Target, a PPOX class probable F420-dependent enzyme from Streptosporangiales: MGKLNEDAKELLRRPIHGWATTVRSDGSLHNTVVWVDVDGDDVVFNTALGRVKDRNLRADPRVSVSVLDPENAFHLVSVSGTAKLEEEGADEVIDRLAKKYLGVDTYPYRQPGEERVTVRVTPEQVVYSPGR

Starting antibody Fv: VH: EVQLVESGGGLVKPGGSLRLSCAASGFTLDYGFMHWVRQTPEKRLEWVATISLLFGETYFPDSVKGRFTISRDNAKNSLYLQMNSLRAEDTAVYYCARSTTGSLDPTEVYMDVWGQGTTVTVSS VL: DIVMTQTPLSLSVTPGQPASISCKSSQRSKYSNEDSFLNWYLQKPGQSPQLLIYYVSRKYSGVPDRFSGSGSGTDFTLKISRVEAEDVGVYYCMQVLDGRLTFGGGTKVEIK

Predicted complex (target, then binder):
């Protein structure tokens, strides 16, 4: 129920764009596309200081991340959990994500003075559909 | 080197149409956002159109919605603005601009690369 | 409808002296824990606009340390701690709010 199984992890490791949902101060939802990966039992994605996801998660750590197999609409994983924001090591994480999604060794859209932040999601609820 | 070059400006009568082009070099039109921004003779800057490069979604202010469309041709690495039903108040220098390609949220955009502009004059 | 009001409309500054430009929005973010995304652009004579500051206070690549941005809610400020000749031009703020990108009317900075 609250853990990723290996099949869910395998889908999350694919270079499929995910959707991250965060909670605003009035309780409304903000939903954006992210690059995702798995680190141990956690789901990770990366953003930058000052973006909407960063500000929302600092105030309310509830988060949902979902990916859908573009070849099979019934093959999907959706994770709800609690976010931890990690600044240390975040440059290495966005570089690994760039390798995964773009095939390049370093993230090409980094701006000088921009500070990257990794969002680590501890799963509390996991929905996995194997697509049959 | 990242570069944007606009073309297609000219003189056109009210009610007419014009198509602007923006040739991109040094990057591909696959992530982030592209914009059209115009500068009026009074030197005001006005946002005109945005396209999400990943999803193809488009955004317009009310002043041009329904009259202008934005599109791209990835094979030519080019952005287009189709302007129909032109009015005198559409007279401006039209710039294309890029947002950082690392954010897919249209509310987080900033325009880090601008072209040189192309002039559109709408006059009887 | 969002209106961005910049003051002053023009500044004439002795080289080496500070300058301050205000940008006020007619509308704050609908969501109380979010600031508007506010950016500053400089258009030097004969050139296209160029990005100086994004997300209120973050300096873009190559922007000198003498530039700083601040503000929240509806009130934002660009400061130049020591104006130099290369800083002349028209400064524009731009707010992203409710799916709209709105520029301020501009502030012309000149050297006296």

At the site, the heavy chain (HC) rests against target His17, Val33 and Trp35 and reaches Arg51 and Val52. The light chain (LC) meets target Arg24, Asn56 and the loop around Gln111. Binder residues carry HC or LC, unmarked residues are the target's, and numbering is sequential along each chain.

Each step ranks a variant against the parent, the best design so far. Every structure and binding outcome is computed, and none is measured.

## Step 1: HC 31

Q: HC Tyr31 lies against Trp35. Is predicted binding improved by swapping HC tyrosine 31 to phenylalanine?

A: It appears not; binding worsens and the parent stays. The variant has no reliable pose, so a role for the missing hydroxyl is only an inference.

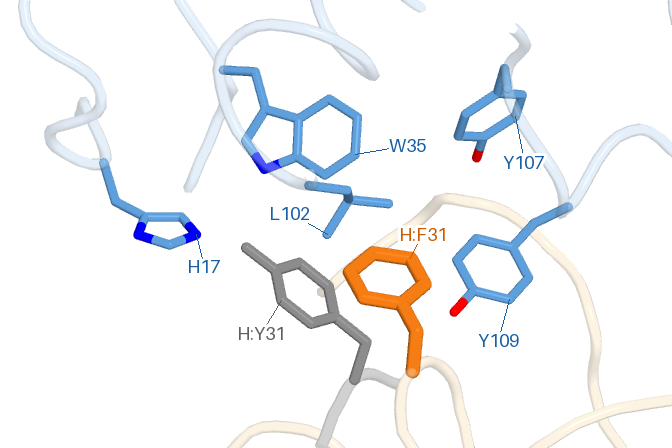
HC tyrosine 31 (gray) to phenylalanine (orange), with target residues including His17 and Trp35 in blue. These views use one predicted model apiece and draw its polar contacts as dashes; the text counts only contacts that most of the models share.

## Step 2: HC 104

Q: HC Leu104 touches Val33. With HC leucine 104 to phenylalanine, is the variant predicted to bind more tightly or more loosely?

A: More tightly, and the swap is kept. The ring meets His17, Val33, Val34 and Trp35. This broader packing probably outweighs contacts lost elsewhere with Thr32 and Arg51.

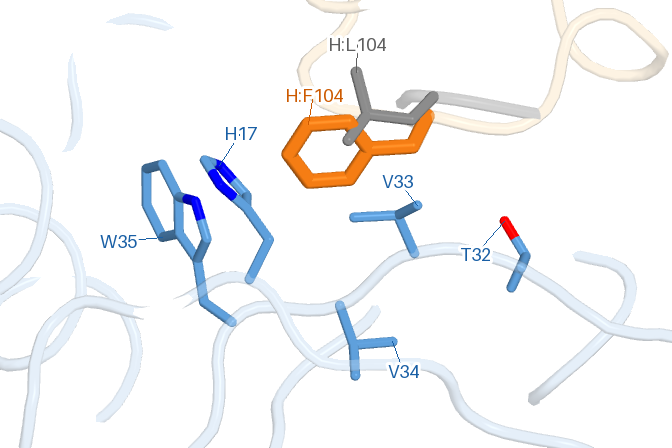
HC leucine 104 to phenylalanine, with His17, Val33, Val34 and Trp35.

## Step 3: HC 104, LC 31 and 60

Q: HC Phe104 covers the Val33 patch, LC Tyr31 touches Arg24 and Asp26, and LC Tyr60 meets Gln111. Tighter or looser predicted binding after HC phenylalanine 104 to tryptophan, LC tyrosine 31 to glutamine and LC tyrosine 60 to histidine?

A: Looser, so the parent stays. HC Trp104 loses His17 and Trp35, LC Gln31 holds no stable contact, and LC His60 only grazes Gln111. Reduced aromatic packing may be responsible, though no swap is isolated.

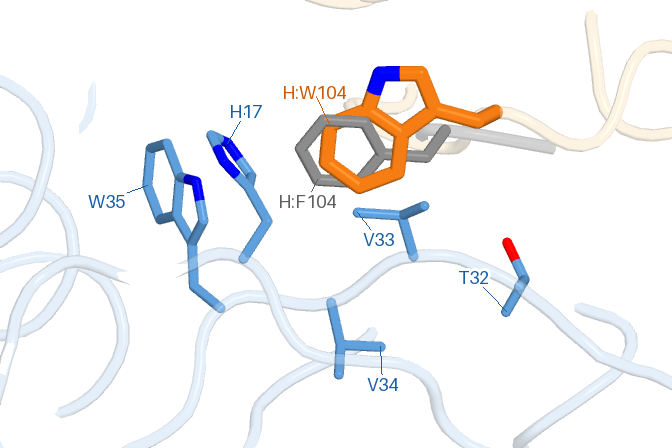
HC phenylalanine 104 to tryptophan, with His17, Val33 and Trp35.

## Step 4: HC 102, 103 and 110

Q: HC Gly102 grazes Arg51, Tyr107 and Tyr109, while HC Ser103 brushes Arg51 and HC Tyr110 brushes Gln111. Is predicted binding improved by HC glycine 102 to leucine, HC serine 103 to arginine and HC tyrosine 110 to arginine?

A: It appears not; binding worsens greatly, and all are dropped. Crowding or repulsion from Arg51 is plausible, but there is no dependable pose to check.

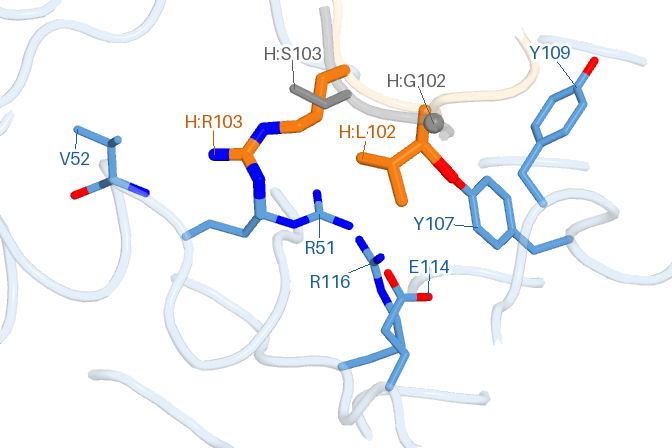
HC glycine 102 to leucine and HC serine 103 to arginine, with Arg51, Tyr107 and Tyr109.

## Step 5: HC 104, LC 33 and 34

Q: HC Phe104 covers the Val33 patch. LC Asn33 hydrogen-bonds to Arg55 and Asn56, and LC Glu34 salt-bridges Arg24. Should HC phenylalanine 104 to tryptophan, LC asparagine 33 to aspartate and LC glutamate 34 to aspartate tighten or loosen binding?

A: Looser binding is predicted, so the parent stands. HC Trp104 loses His17, LC Asp33 makes no lasting contact, and LC Asp34 trades its salt bridge for a backbone bond to Arg55. LC Asp35 picks up Arg24, apparently without making up the losses.

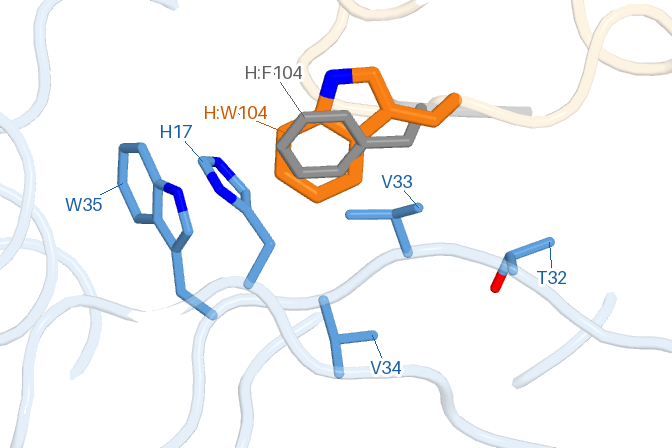
HC phenylalanine 104 to tryptophan, with His17, Val34 and Trp35.

## Step 6: HC 54 and 104, LC 58

Q: HC Leu54 and HC Phe104 both touch His17, and LC Arg58 hydrogen-bonds to the Gly113 backbone. Tighter or looser predicted binding after HC leucine 54 to aspartate, HC phenylalanine 104 to tyrosine and LC arginine 58 to lysine?

A: Much looser; none is kept. HC Tyr104 adds hydrogen bonds to His17 and Trp35, but HC Asp54 disengages and LC Lys58 merely brushes Leu49. Those losses may outweigh the new bonds.

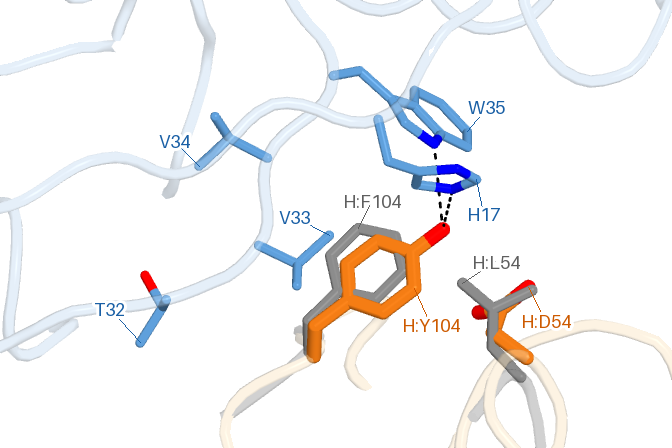
HC phenylalanine 104 to tyrosine and HC leucine 54 to aspartate, with His17, Val33 and Trp35.

## Step 7: HC 103

Q: HC Ser103 just reaches Arg51. Is predicted binding improved by HC serine 103 to alanine?

A: It appears not; binding worsens and serine stays. Alanine has no persistent contact, while HC Thr100 gains packing against Tyr109. The contacts do not explain the result.

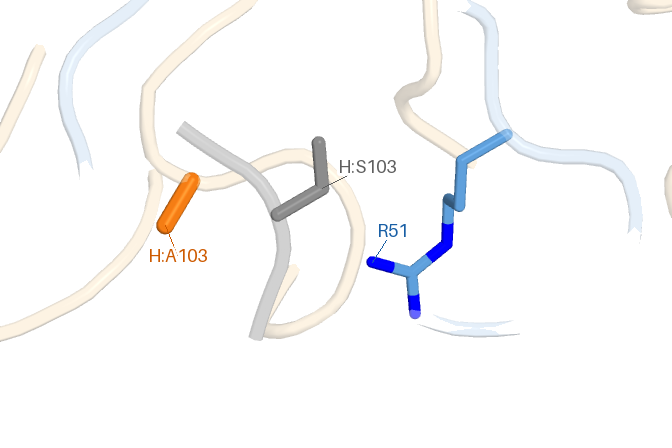
HC serine 103 to alanine, with Arg51.

## Step 8: HC 55

Q: HC Phe55 rests on Val33. With HC phenylalanine 55 to leucine, is the variant expected to bind more tightly or more loosely?

A: More tightly, making it the parent. Leucine keeps Val33 and adds Trp19, although HC Phe104 loses His17. Leucine's shape probably suits this hydrophobic strand surface better.

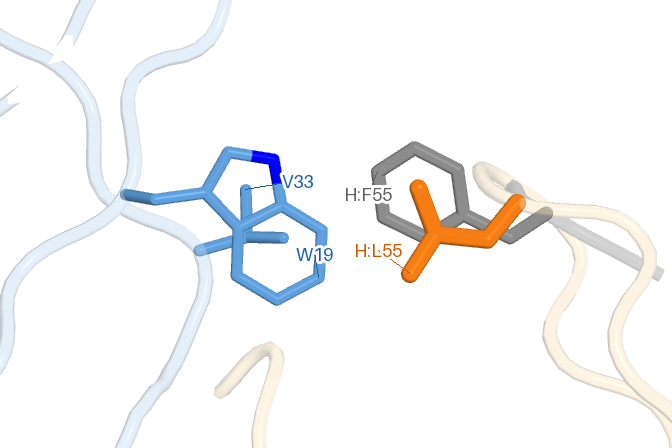
HC phenylalanine 55 to leucine, with Trp19 and Val33.

## Step 9: HC 108

Q: HC Glu108 lies against Arg51 and Val52 and hydrogen-bonds to the Val52 backbone. Tighter or looser predicted binding after HC glutamate 108 to tyrosine?

A: Looser, so glutamate stays. Tyrosine keeps those contacts and others appear at Gln111 and Pro112, leaving the drop unexplained. A negative charge beside Arg51 may matter.

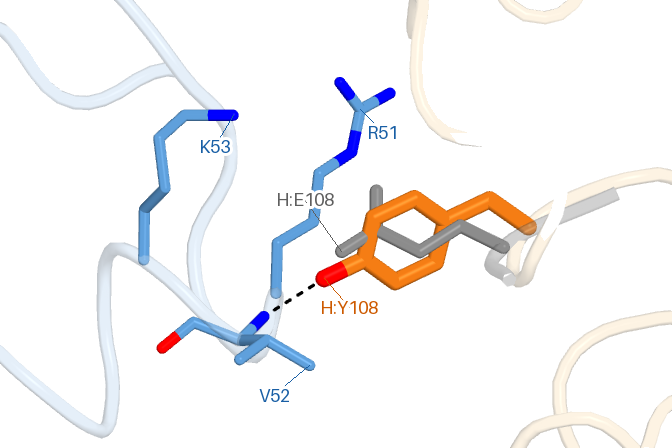
HC glutamate 108 to tyrosine, with Arg51, Val52 and Lys53.

## Step 10: LC 34

Q: LC Glu34 salt-bridges Arg24 and touches Val52. Is predicted binding improved by LC glutamate 34 to aspartate?

A: It appears not; binding worsens and the swap is dropped. Aspartate only skims Val52 and Arg55. It has the same charge but is one carbon shorter, probably too short to reach Arg24.

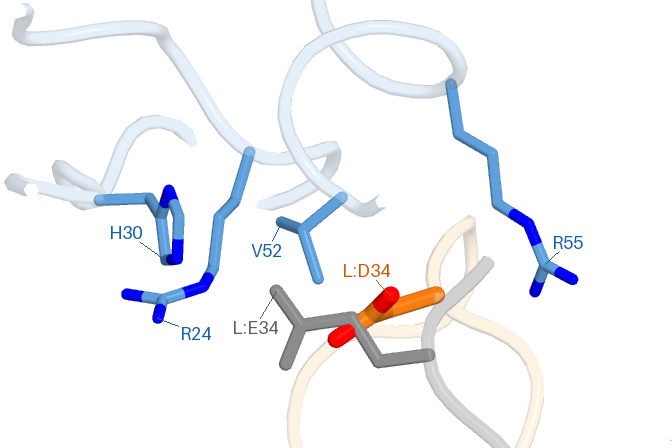
LC glutamate 34 to aspartate, with Arg24, Val52 and Arg55.

## Step 11: HC 55, LC 34 and 60

Q: HC Leu55 touches Trp19 and Val33, LC Glu34 pairs with Arg24, and LC Tyr60 now grazes Gln111. Should HC leucine 55 to isoleucine, LC glutamate 34 to leucine and LC tyrosine 60 to phenylalanine tighten or loosen binding?

A: Looser binding is predicted; the parent remains. LC Leu34 sits against Val52 and Arg55, and LC Phe60 against Gln111, but the salt bridge goes and HC Ile55 loses both partners. Added packing seems not to compensate.

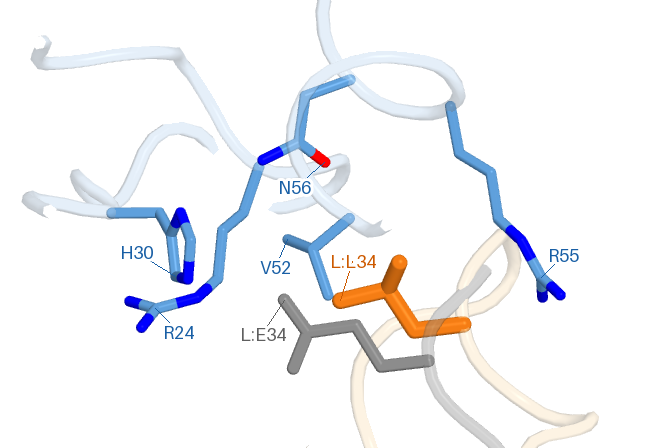
LC glutamate 34 to leucine, with Arg24, Val52 and Arg55.

## Step 12: HC 31 and 54, LC 31

Q: HC Tyr31 now hydrogen-bonds to His17 and touches Trp35, Leu102 and Tyr109. HC Leu54 meets His17 and Val33, and LC Tyr31 meets Arg24 and Asp26. Tighter or looser predicted binding after HC tyrosine 31 to proline, HC leucine 54 to phenylalanine and LC tyrosine 31 to phenylalanine?

A: Far looser; all are dropped. HC Pro31 keeps only Tyr109, and HC Phe54 and HC Leu55 disengage. LC Phe31 retains Arg24 and bonds to Ser28 through its backbone. The heavy-chain losses seem the likelier cause.

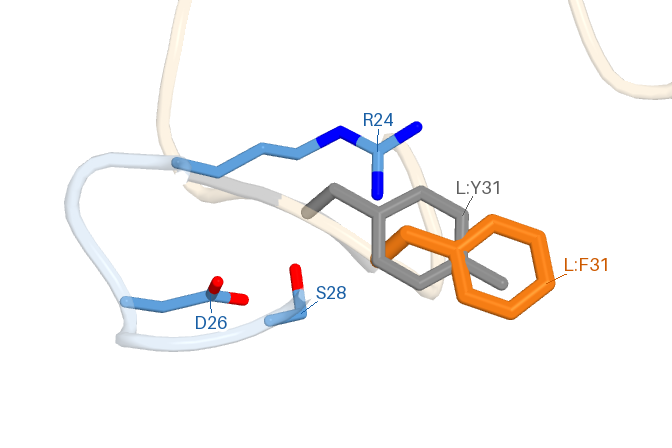
LC tyrosine 31 to phenylalanine, with Arg24, Asp26 and Ser28, the old binder overlaid on the new pose.

## Step 13: HC 100, 101 and 106

Q: HC Thr100 grazes Tyr109, HC Thr101 grazes Arg51, and HC Pro106 has no regular partner. Is predicted binding improved by HC threonine 100 to arginine, HC threonine 101 to asparagine and HC proline 106 to isoleucine?

A: It appears so, and all three carry forward. HC Arg100 lies against Tyr109, while HC Asn101 touches Gln111 and hydrogen-bonds to Arg51 through its backbone. HC Ile106 stays unengaged, and HC Phe104 loses Val34 and Trp35. Closer contact with the target's loops may explain the gain, but no single swap can be credited.

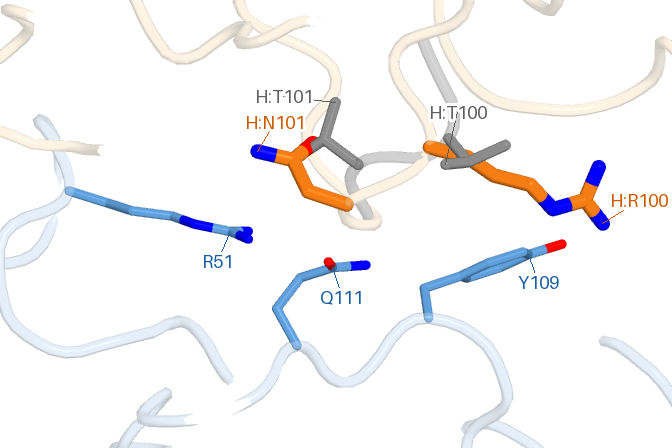
HC threonine 100 to arginine and HC threonine 101 to asparagine, with Arg51, Tyr109 and Gln111.

## Step 14: HC 104, LC 33

Q: HC Phe104 touches Val33, and LC Asn33 bonds to Arg55 and Asn56. With HC phenylalanine 104 to leucine and LC asparagine 33 to aspartate, is the variant predicted to bind more tightly or more loosely?

A: Far more loosely, so the parent stays. HC Leu104 keeps Val33, and LC Asp33 exchanges its partners for an Arg24 salt bridge. HC Tyr31 loses Leu102 and its His17 bond, and HC Leu55 loses Trp19, suggesting that the heavy chain sits less well.

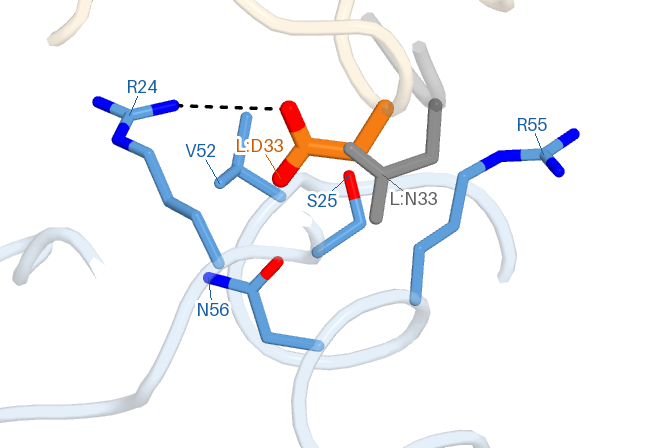
LC asparagine 33 to aspartate, with Arg24, Arg55 and Asn56.

## Step 15: LC 33 and 58

Q: LC Asn33 bonds to Arg55 and Asn56, while LC Arg58 now only brushes Leu49 and Gly113. Tighter or looser predicted binding after LC asparagine 33 to aspartate and LC arginine 58 to asparagine?

A: Tighter, and both are kept. LC Asp33 salt-bridges Arg24 while still touching Arg55 and bonding to Asn56; LC Asn58 grazes Gly113. Both swaps make the binder more negative, which may suit this arginine-rich surface. The contrast with step 14 suggests that the accompanying swap matters.

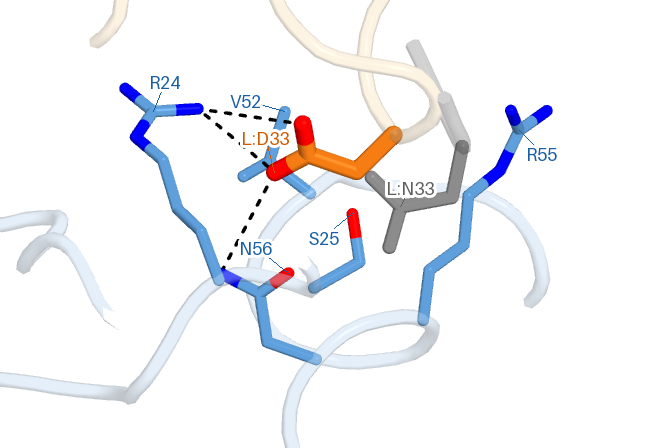
LC asparagine 33 to aspartate, with Arg24, Ser25, Arg55 and Asn56.

## Step 16: HC 102

Q: HC Gly102 lightly contacts Arg51, Tyr107 and Tyr109. Is predicted binding improved by HC glycine 102 to isoleucine?

A: It appears not; binding worsens greatly and glycine stays. Isoleucine presses against Trp35, Tyr107 and Tyr109, but HC Asn101 loses its Arg51 bond and Gln111 packing, and HC Tyr110 its Gln111 bond. Bulk here probably displaces the loop, consistent with step 4.

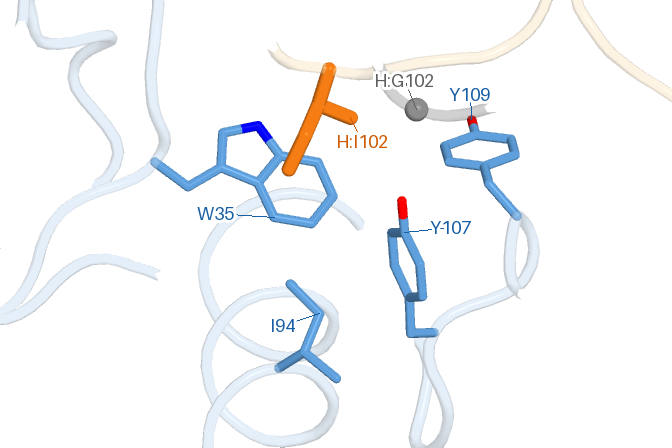
HC glycine 102 to isoleucine, with Trp35, Tyr107 and Tyr109.

## What the predictions favor

The best design, predicted to bind far better than the start, carries the swaps from steps 2, 8, 13 and 15: VH: EVQLVESGGGLVKPGGSLRLSCAASGFTLDYGFMHWVRQTPEKRLEWVATISLLLGETYFPDSVKGRFTISRDNAKNSLYLQMNSLRAEDTAVYYCARSRNGSFDITEVYMDVWGQGTTVTVSS VL: DIVMTQTPLSLSVTPGQPASISCKSSQRSKYSDEDSFLNWYLQKPGQSPQLLIYYVSNKYSGVPDRFSGSGSGTDFTLKISRVEAEDVGVYYCMQVLDGRLTFGGGTKVEIK

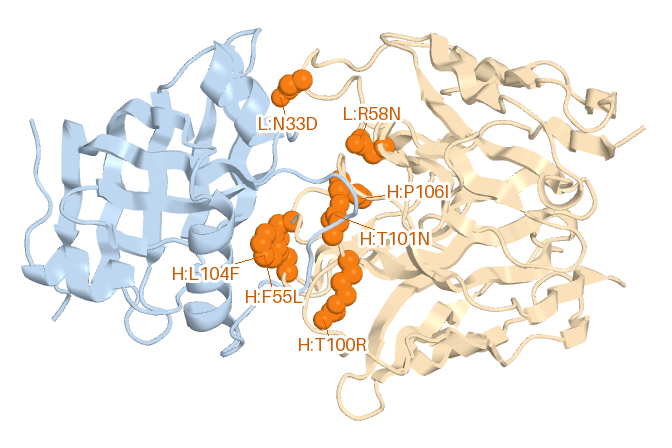
The final complex, with the target pale blue, the binder pale orange and side chains that differ from the start as orange spheres.

Against His17, Trp19, Val33 and Trp35, the predictions favor well-fitted aromatic and aliphatic side chains: HC Tyr31 with its hydroxyl, HC Leu55, HC Phe104 and probably HC Leu54. Near the target's arginines they favor acids, with LC Asp33 and LC Glu34 at Arg24 and HC Glu108 beside Arg51. HC Arg100 and HC Asn101 engage Tyr109 and Gln111, though they, like LC Asp33, are supported only in combination.

The predictions argue against bulk at HC Gly102, alanine at HC 103, a shorter acid at LC 34 and tyrosine at HC 108. Every combination replacing HC Phe104 also ranks lower. Above all, they disfavor gaining contacts at one position while its neighbors lose theirs.